Biochemist: The target is a bacterial DUF6916 domain-containing protein: MTRLPDYKAFKNNLNSTFTVRPDDGKAIDLELIEVKDLRQDTGQEQQPFSLIFMQKNKDVLLPQQMHELKHEKLGAFQILMVPITPEKDSFIYEVIFN

The starting nanobody, numbered sequentially, is: QVKLQESGGGLVQPGESLTLSCAVSVRNLIVYVMGWYRQAPGKQREMVASITLLGYTYYLDSVKGRFTVSRDNTKNTVKLQMNSLKPEDTAIYYCNAIVQEGWVFEQYWGQGTQVTVSS

Predicted complex (target, then binder):
Amino acid sequence: MTRLPDYKAFKNNLNSTFTVRPDDGKAIDLELIEVKDLRQDTGQEQQPFSLIFMQKNKDVLLPQQMHELKHEKLGAFQILMVPITPEKDSFIYEVIFN
Amino acid sequence: QVKLQESGGGLVQPGESLTLSCAVSVRNLIVYVMGWYRQAPGKQREMVASITLLGYTYYLDSVKGRFTVSRDNTKNTVKLQMNSLKPEDTAIYYCNAIVQEGWVFEQYWGQGTQVTVSS
Repeated sequence: MTRLPDYKAFKNNLNSTFTVRPDDGKAIDLELIEVKDLRQDTGQEQQPFSLIFMQKNKDVLLPQQMHELKHEKLGAFQILMVPITPEKDSFIYEVIFN
Repeated sequence: QVKLQESGGGLVQPGESLTLSCAVSVRNLIVYVMGWYRQAPGKQREMVASITLLGYTYYLDSVKGRFTVSRDNTKNTVKLQMNSLKPEDTAIYYCNAIVQEGWVFEQYWGQGTQVTVSS
């Protein structure tokens, strides 16, 4: 398994689509709608950042757990996804890297 | 070592309020998510409300507008204010925390506290 994408990798792929397949269910599309730098200090090896993913299809809420995401350019990786209260007509998830 | 300590359950009548509280004891670790799950007899455990370190919240649809989650990041405590309680809110409520060390996330659970709303 390769390393997790870093801040720059996610930033360069803002507004792109990732997919996740919960258990034996159908693949679900997630759009990366925000990549936020959580630190202003530079030069640190570990840069904290957060991601916000949006899921338009509301048939299944992804539970709060590790999920495997796949992306055309970034490959496959596992990430903890935390559901948060959505605006309107979608499910929204926060992901934090520290 | 991570330890969760819950309080605030009890027996109430419909329409009354309760406040659940949970303290998460950690050393040199980040408590990323704190929240509350519940489990009624014969049902699966469900997430009721949660709040992330950045302040984002989640609420189960059936409790929106009645329940409010909040956290104190200095004390690592999470509270659930439950207003307008209904018999269907009867369940064991579990404090839940996601604790982070670097890339590693560990999930921890309290022992649970009973909330009973008489019918």

Structural biologist: Every structure and outcome here is a computer prediction, not an experimental measurement.

Biochemist: What do I30P in the binder's CDR1 and W103A in CDR3 do?

Structural biologist: I30 rests against target N98, and W103 against target L4. The mutant is predicted to bind worse. It has no reliable placement on the target, so the cause is unclear.

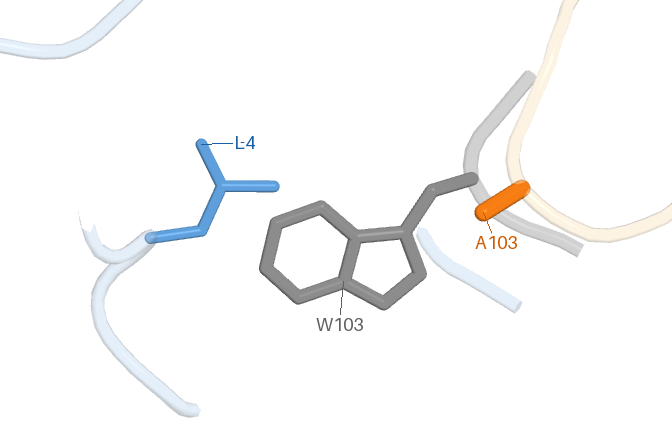
W103A near target L4, with the old side chain gray, the new one orange and the target blue. Throughout, dashed lines are the polar contacts of just the one model drawn; a bond that most other predictions lack is treated as absent in the text.

Biochemist: And Y32I in CDR1, with S50Y and L54W in CDR2?

Structural biologist: Y32 contacts target L80, V82 and I96 and hydrogen-bonds to E94. S50 grazes target Q64 and P83, while L54 meets L38 and I96. This mutant comes out far behind in the prediction, with no dependable pose. Two larger aromatics may crowd the interface.

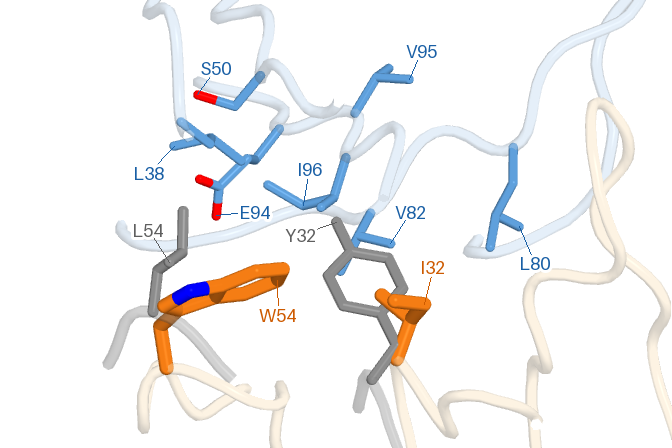
L54W and Y32I among target L38, L80, V82, E94 and I96.

Biochemist: What about Y56R in CDR2 and I98F in CDR3?

Structural biologist: Y56 lies against target I52, I84 and E94, and I98 brushes Q64 and L80. The pair is predicted to bind far better, making this the parent sequence. R56 keeps the I84 contact and forms a salt bridge with E94, while F98 presses against Q64 and L80. Charge pairing and fuller packing could both contribute.

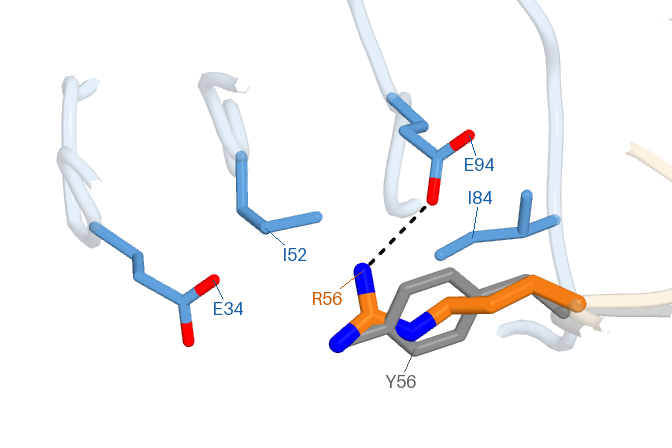
Y56R beside target I52, I84 and E94.

Biochemist: How do F98N and F105I in CDR3 fare?

Structural biologist: F98 covers target Q64 and L80, and F105 covers L80 and I96. The prediction puts this mutant far behind, without a trustworthy pose. Removing both rings may leave too little nonpolar surface against target L80.

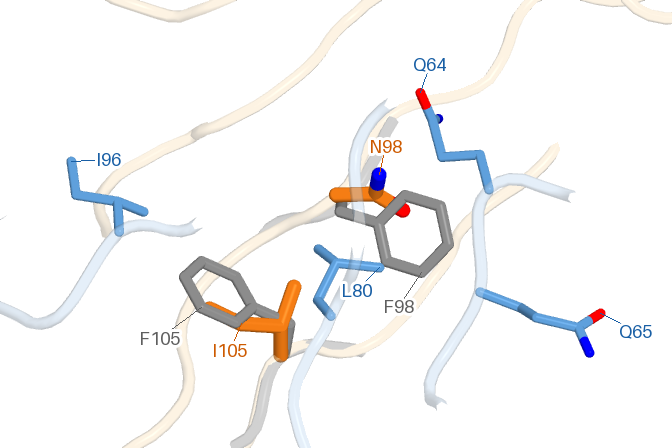
F105I and F98N near target Q64, L80 and I96, overlaid on the parent's pose.

Biochemist: Suppose we take Y32D, S50W and T52L.

Structural biologist: Y32 sits on target L80, V82 and I96, and both Y32 and T52 hydrogen-bond to target E94. S50 only skims Q64 and P83. Predicted binding is far worse, and the placement is uncertain. Losing both donors and putting an acid near target E94 could be costly.

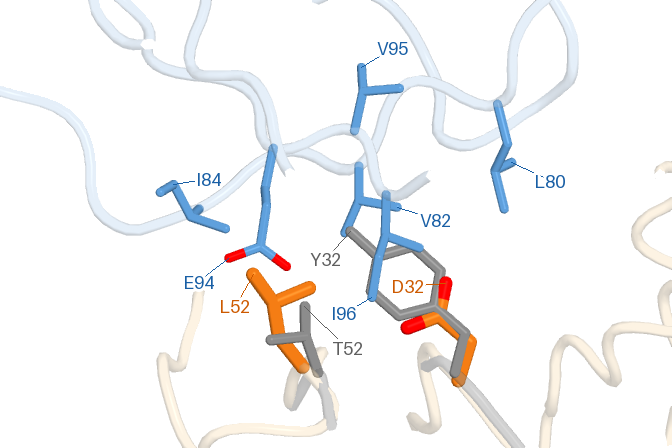
Y32D and T52L near target V82, E94 and I96, overlaid on the parent's pose.

Biochemist: And Y32F, T57Y and F98Q?

Structural biologist: Y32 has those same partners, T57 in CDR2 makes backbone hydrogen bonds with target T85, and F98 meets Q64 and L80. The mutant falls far behind in the prediction. F32 touches target I96 and N98 but lacks the hydroxyl for E94. Y57 preserves the backbone bonds. Q98 keeps the old partners, though a polar amide probably suits target L80 less well.

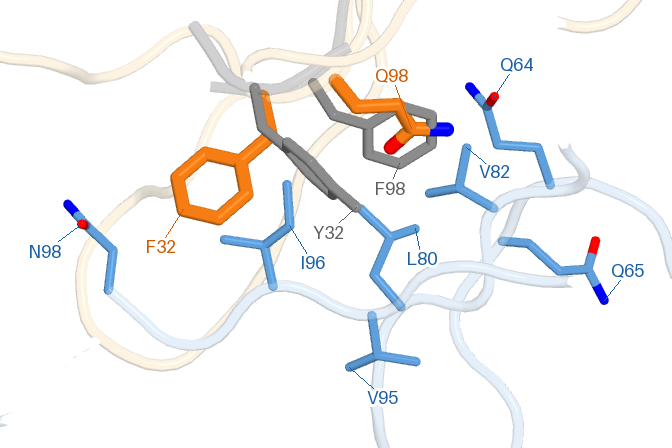
Y32F and F98Q with target Q64, L80, I96 and N98.

Biochemist: What happens with Y32L, W103A and F105I?

Structural biologist: Y32 spans target L80, V82, E94 and I96, W103 just reaches L4, and F105 lies on L80 and I96. This mutant is predicted to bind better and becomes the parent sequence. L32 contacts target I96, A103 grazes F97, and I105 sits against M66 and L80. Binder S50 gains a hydrogen bond to target Q64. Smaller nonpolar side chains may let the loops settle differently, though no single mutation can take the credit.

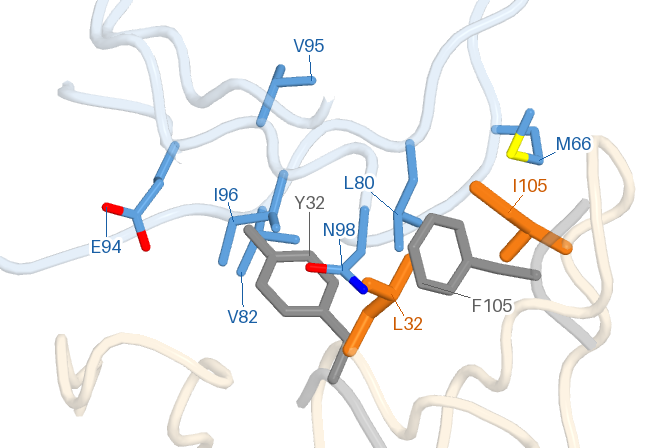
Y32L and F105I with target M66, L80, E94 and I96.

Biochemist: How about L32Y with T52S?

Structural biologist: L32 touches target I96, while T52 contacts V82 and hydrogen-bonds to E94. The mutant is predicted to bind far worse, with no credible pose. Serine lacks threonine's methyl group for packing, and tyrosine may no longer fit at 32.

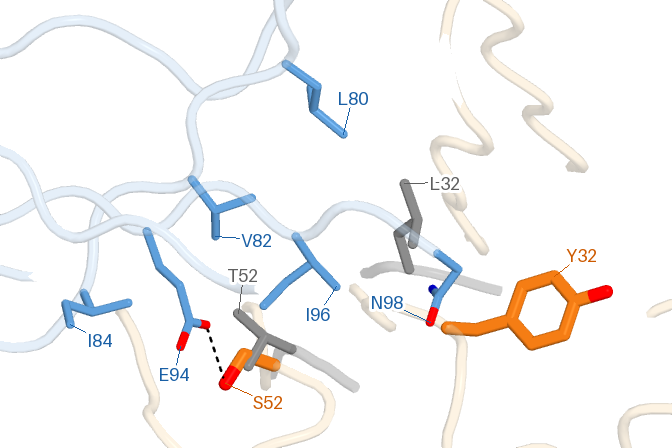
T52S and L32Y near target V82, E94 and I96.

Biochemist: And I30P, R56N and, in CDR3, E101R?

Structural biologist: I30 meets target N98, R56 lies on I84 and pairs with E94, and E101 has no lasting contact. The mutant comes out ahead in the prediction and is now the parent sequence. P30 still meets target N98, N56 keeps both partners with a hydrogen bond replacing the salt bridge, and R101 makes no stable contact. Binder V33 also reaches target Q64. Proline might stiffen CDR1, but the contacts don't clearly explain the gain.

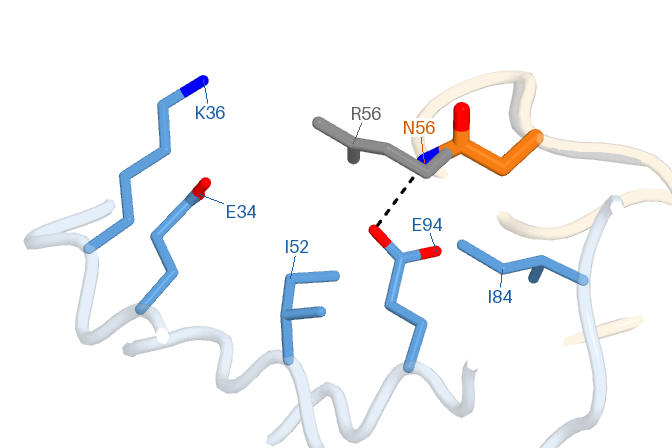
R56N beside target I84 and E94.

Biochemist: What do L32N, L53P and F98T do?

Structural biologist: L32 rests on target I96, L53 in CDR2 brushes I96 and N98, and F98 covers Q64 and L80. Here the prediction is for far worse binding. P53 contacts target I96, but N32 only grazes L80 and I96, and T98 retains just L80. Binder Q100 loses target F97 and N98. Smaller, more polar residues at 32 and 98 probably cover this hydrophobic patch poorly.

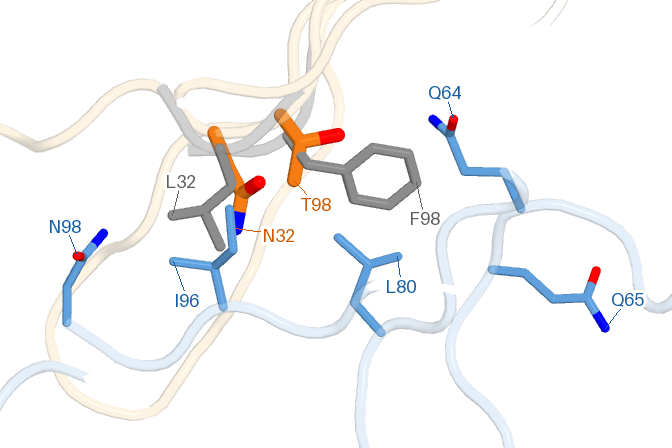
F98T and L32N with target Q64, L80 and I96.

Biochemist: And L53F, L54F and G102S?

Structural biologist: L53 skims target I96 and N98, L54 contacts L38, E94 and I96, and G102 in CDR3 grazes F97. In the prediction, the mutant lands far behind. F53 hardly reaches target I96, F54 keeps L38 and I96 but loses E94, and S102 has no persistent partner. The rings add bulk without new partners, and replacing glycine may reshape CDR3.

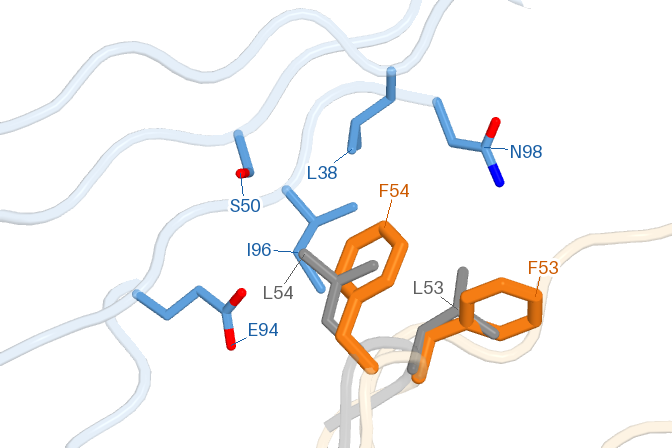
L54F and L53F near target L38, E94 and I96.

Biochemist: What about P30T, T52K and N56F?

Structural biologist: P30 touches target N98, while T52 and N56 each hydrogen-bond to E94. This one is predicted to bind far worse and cannot be placed reliably. Lysine complements the acid's charge but may be too long here, and phenylalanine cannot donate a hydrogen bond.

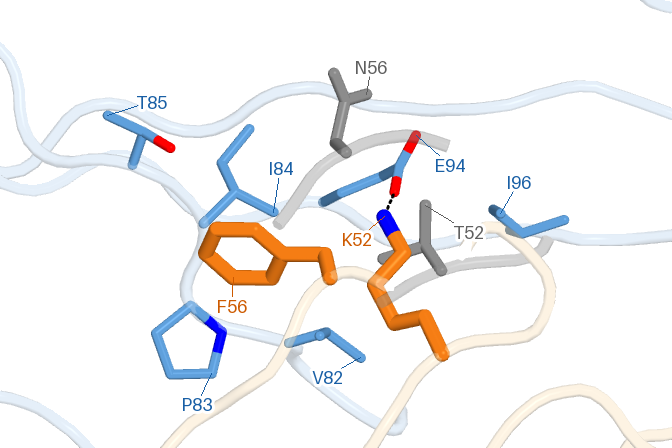
T52K and N56F near target V82, I84 and E94.

Biochemist: How does N56W with V104I compare?

Structural biologist: N56 contacts target I84 and hydrogen-bonds to E94, whereas V104 in CDR3 has no regular partner. The mutant comes out behind in the prediction. W56 keeps those interactions and I104 adds none, so the contacts leave the drop unexplained.

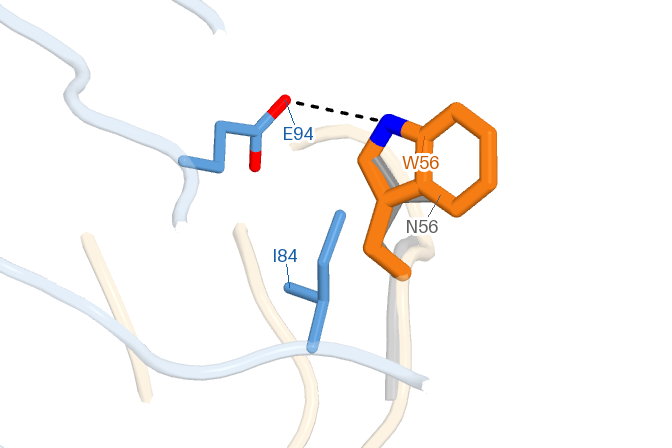
N56W beside target I84 and E94.

Biochemist: And L53K, N56D and T57I?

Structural biologist: L53 brushes target I96 and N98, N56 bonds to E94, and T57 makes backbone bonds with T85. Binding is predicted to be far worse. K53 and I57 have no stable contacts, and D56 puts a negative charge near target E94. Repulsion may help dislodge CDR2.

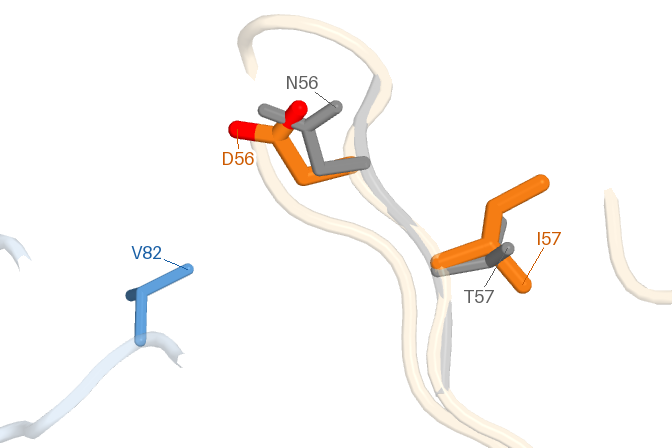
N56D and T57I with target V82, the parent overlaid on the mutant's pose.

Biochemist: What if P30I and L32Y restore the starting CDR1?

Structural biologist: P30 lies against target N98, and L32 against I96. The prediction leaves this mutant far behind. Neither restored residue holds a contact, and binder Q100 trades its hydrogen bond to the backbone of target N98 for one to L80. The original loop seems not to suit its altered neighbors.

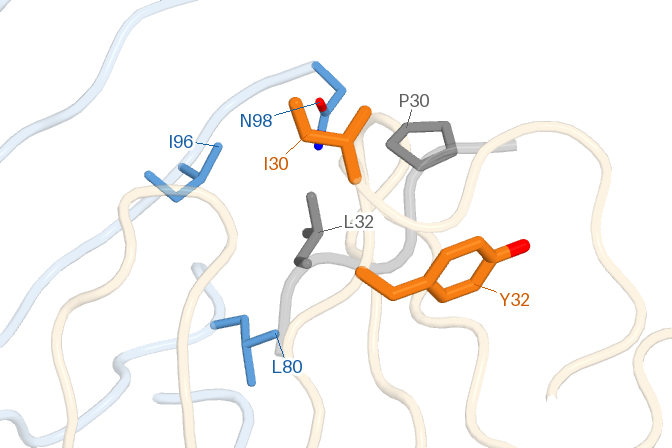
L32Y and P30I near target L80, I96 and N98.

Biochemist: And T52H with F98R?

Structural biologist: T52 touches target V82 and bonds to E94, while F98 covers Q64 and L80. The mutant is predicted to bind far worse, with no convincing pose. Histidine may crowd the site, and arginine would bring charge beside nonpolar target L80.

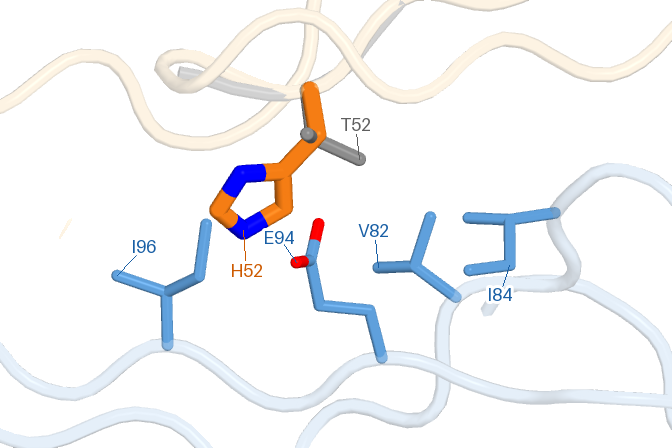
T52H near target V82 and E94, overlaid on the parent's pose.

Biochemist: Which design is best overall?

Structural biologist: The one carrying I30P, Y32L, Y56N, I98F, E101R, W103A and F105I. Its interface is confidently modelled, and it is predicted to bind far better than the start: QVKLQESGGGLVQPGESLTLSCAVSVRNLPVLVMGWYRQAPGKQREMVASITLLGNTYYLDSVKGRFTVSRDNTKNTVKLQMNSLKPEDTAIYYCNAFVQRGAVIEQYWGQGTQVTVSS

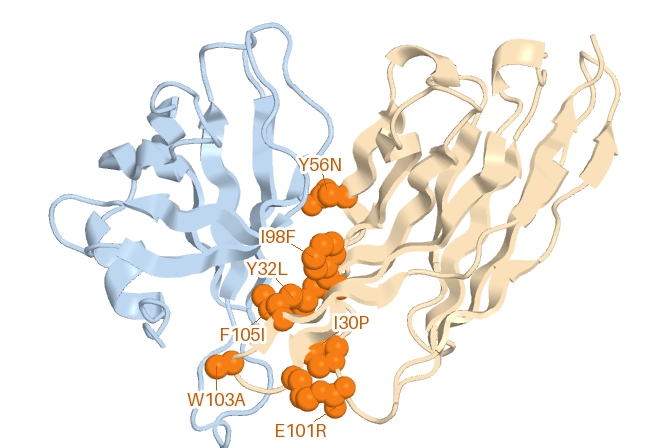
The final complex, with the target pale blue, the binder pale orange and changed side chains as orange spheres.

Biochemist: So what does this target want?

Structural biologist: The predictions favor nonpolar cover for target M66, L80 and I96, supplied by binder F98, I105, L32 and L54. They favor hydrogen-bond donors facing target E94: threonine at 52, and asparagine or arginine at 56. Binder T57 pairs with the backbone of target T85, Y58 lies across target L61, P83, I84 and P86, and S50 and Q100 add hydrogen bonds to target Q64 and N98.

They disfavor acids near target E94, polar residues at binder 98, replacing T52, and bulky rings at 50 and 54. Since the mutations always come in groups, each preference is an inference.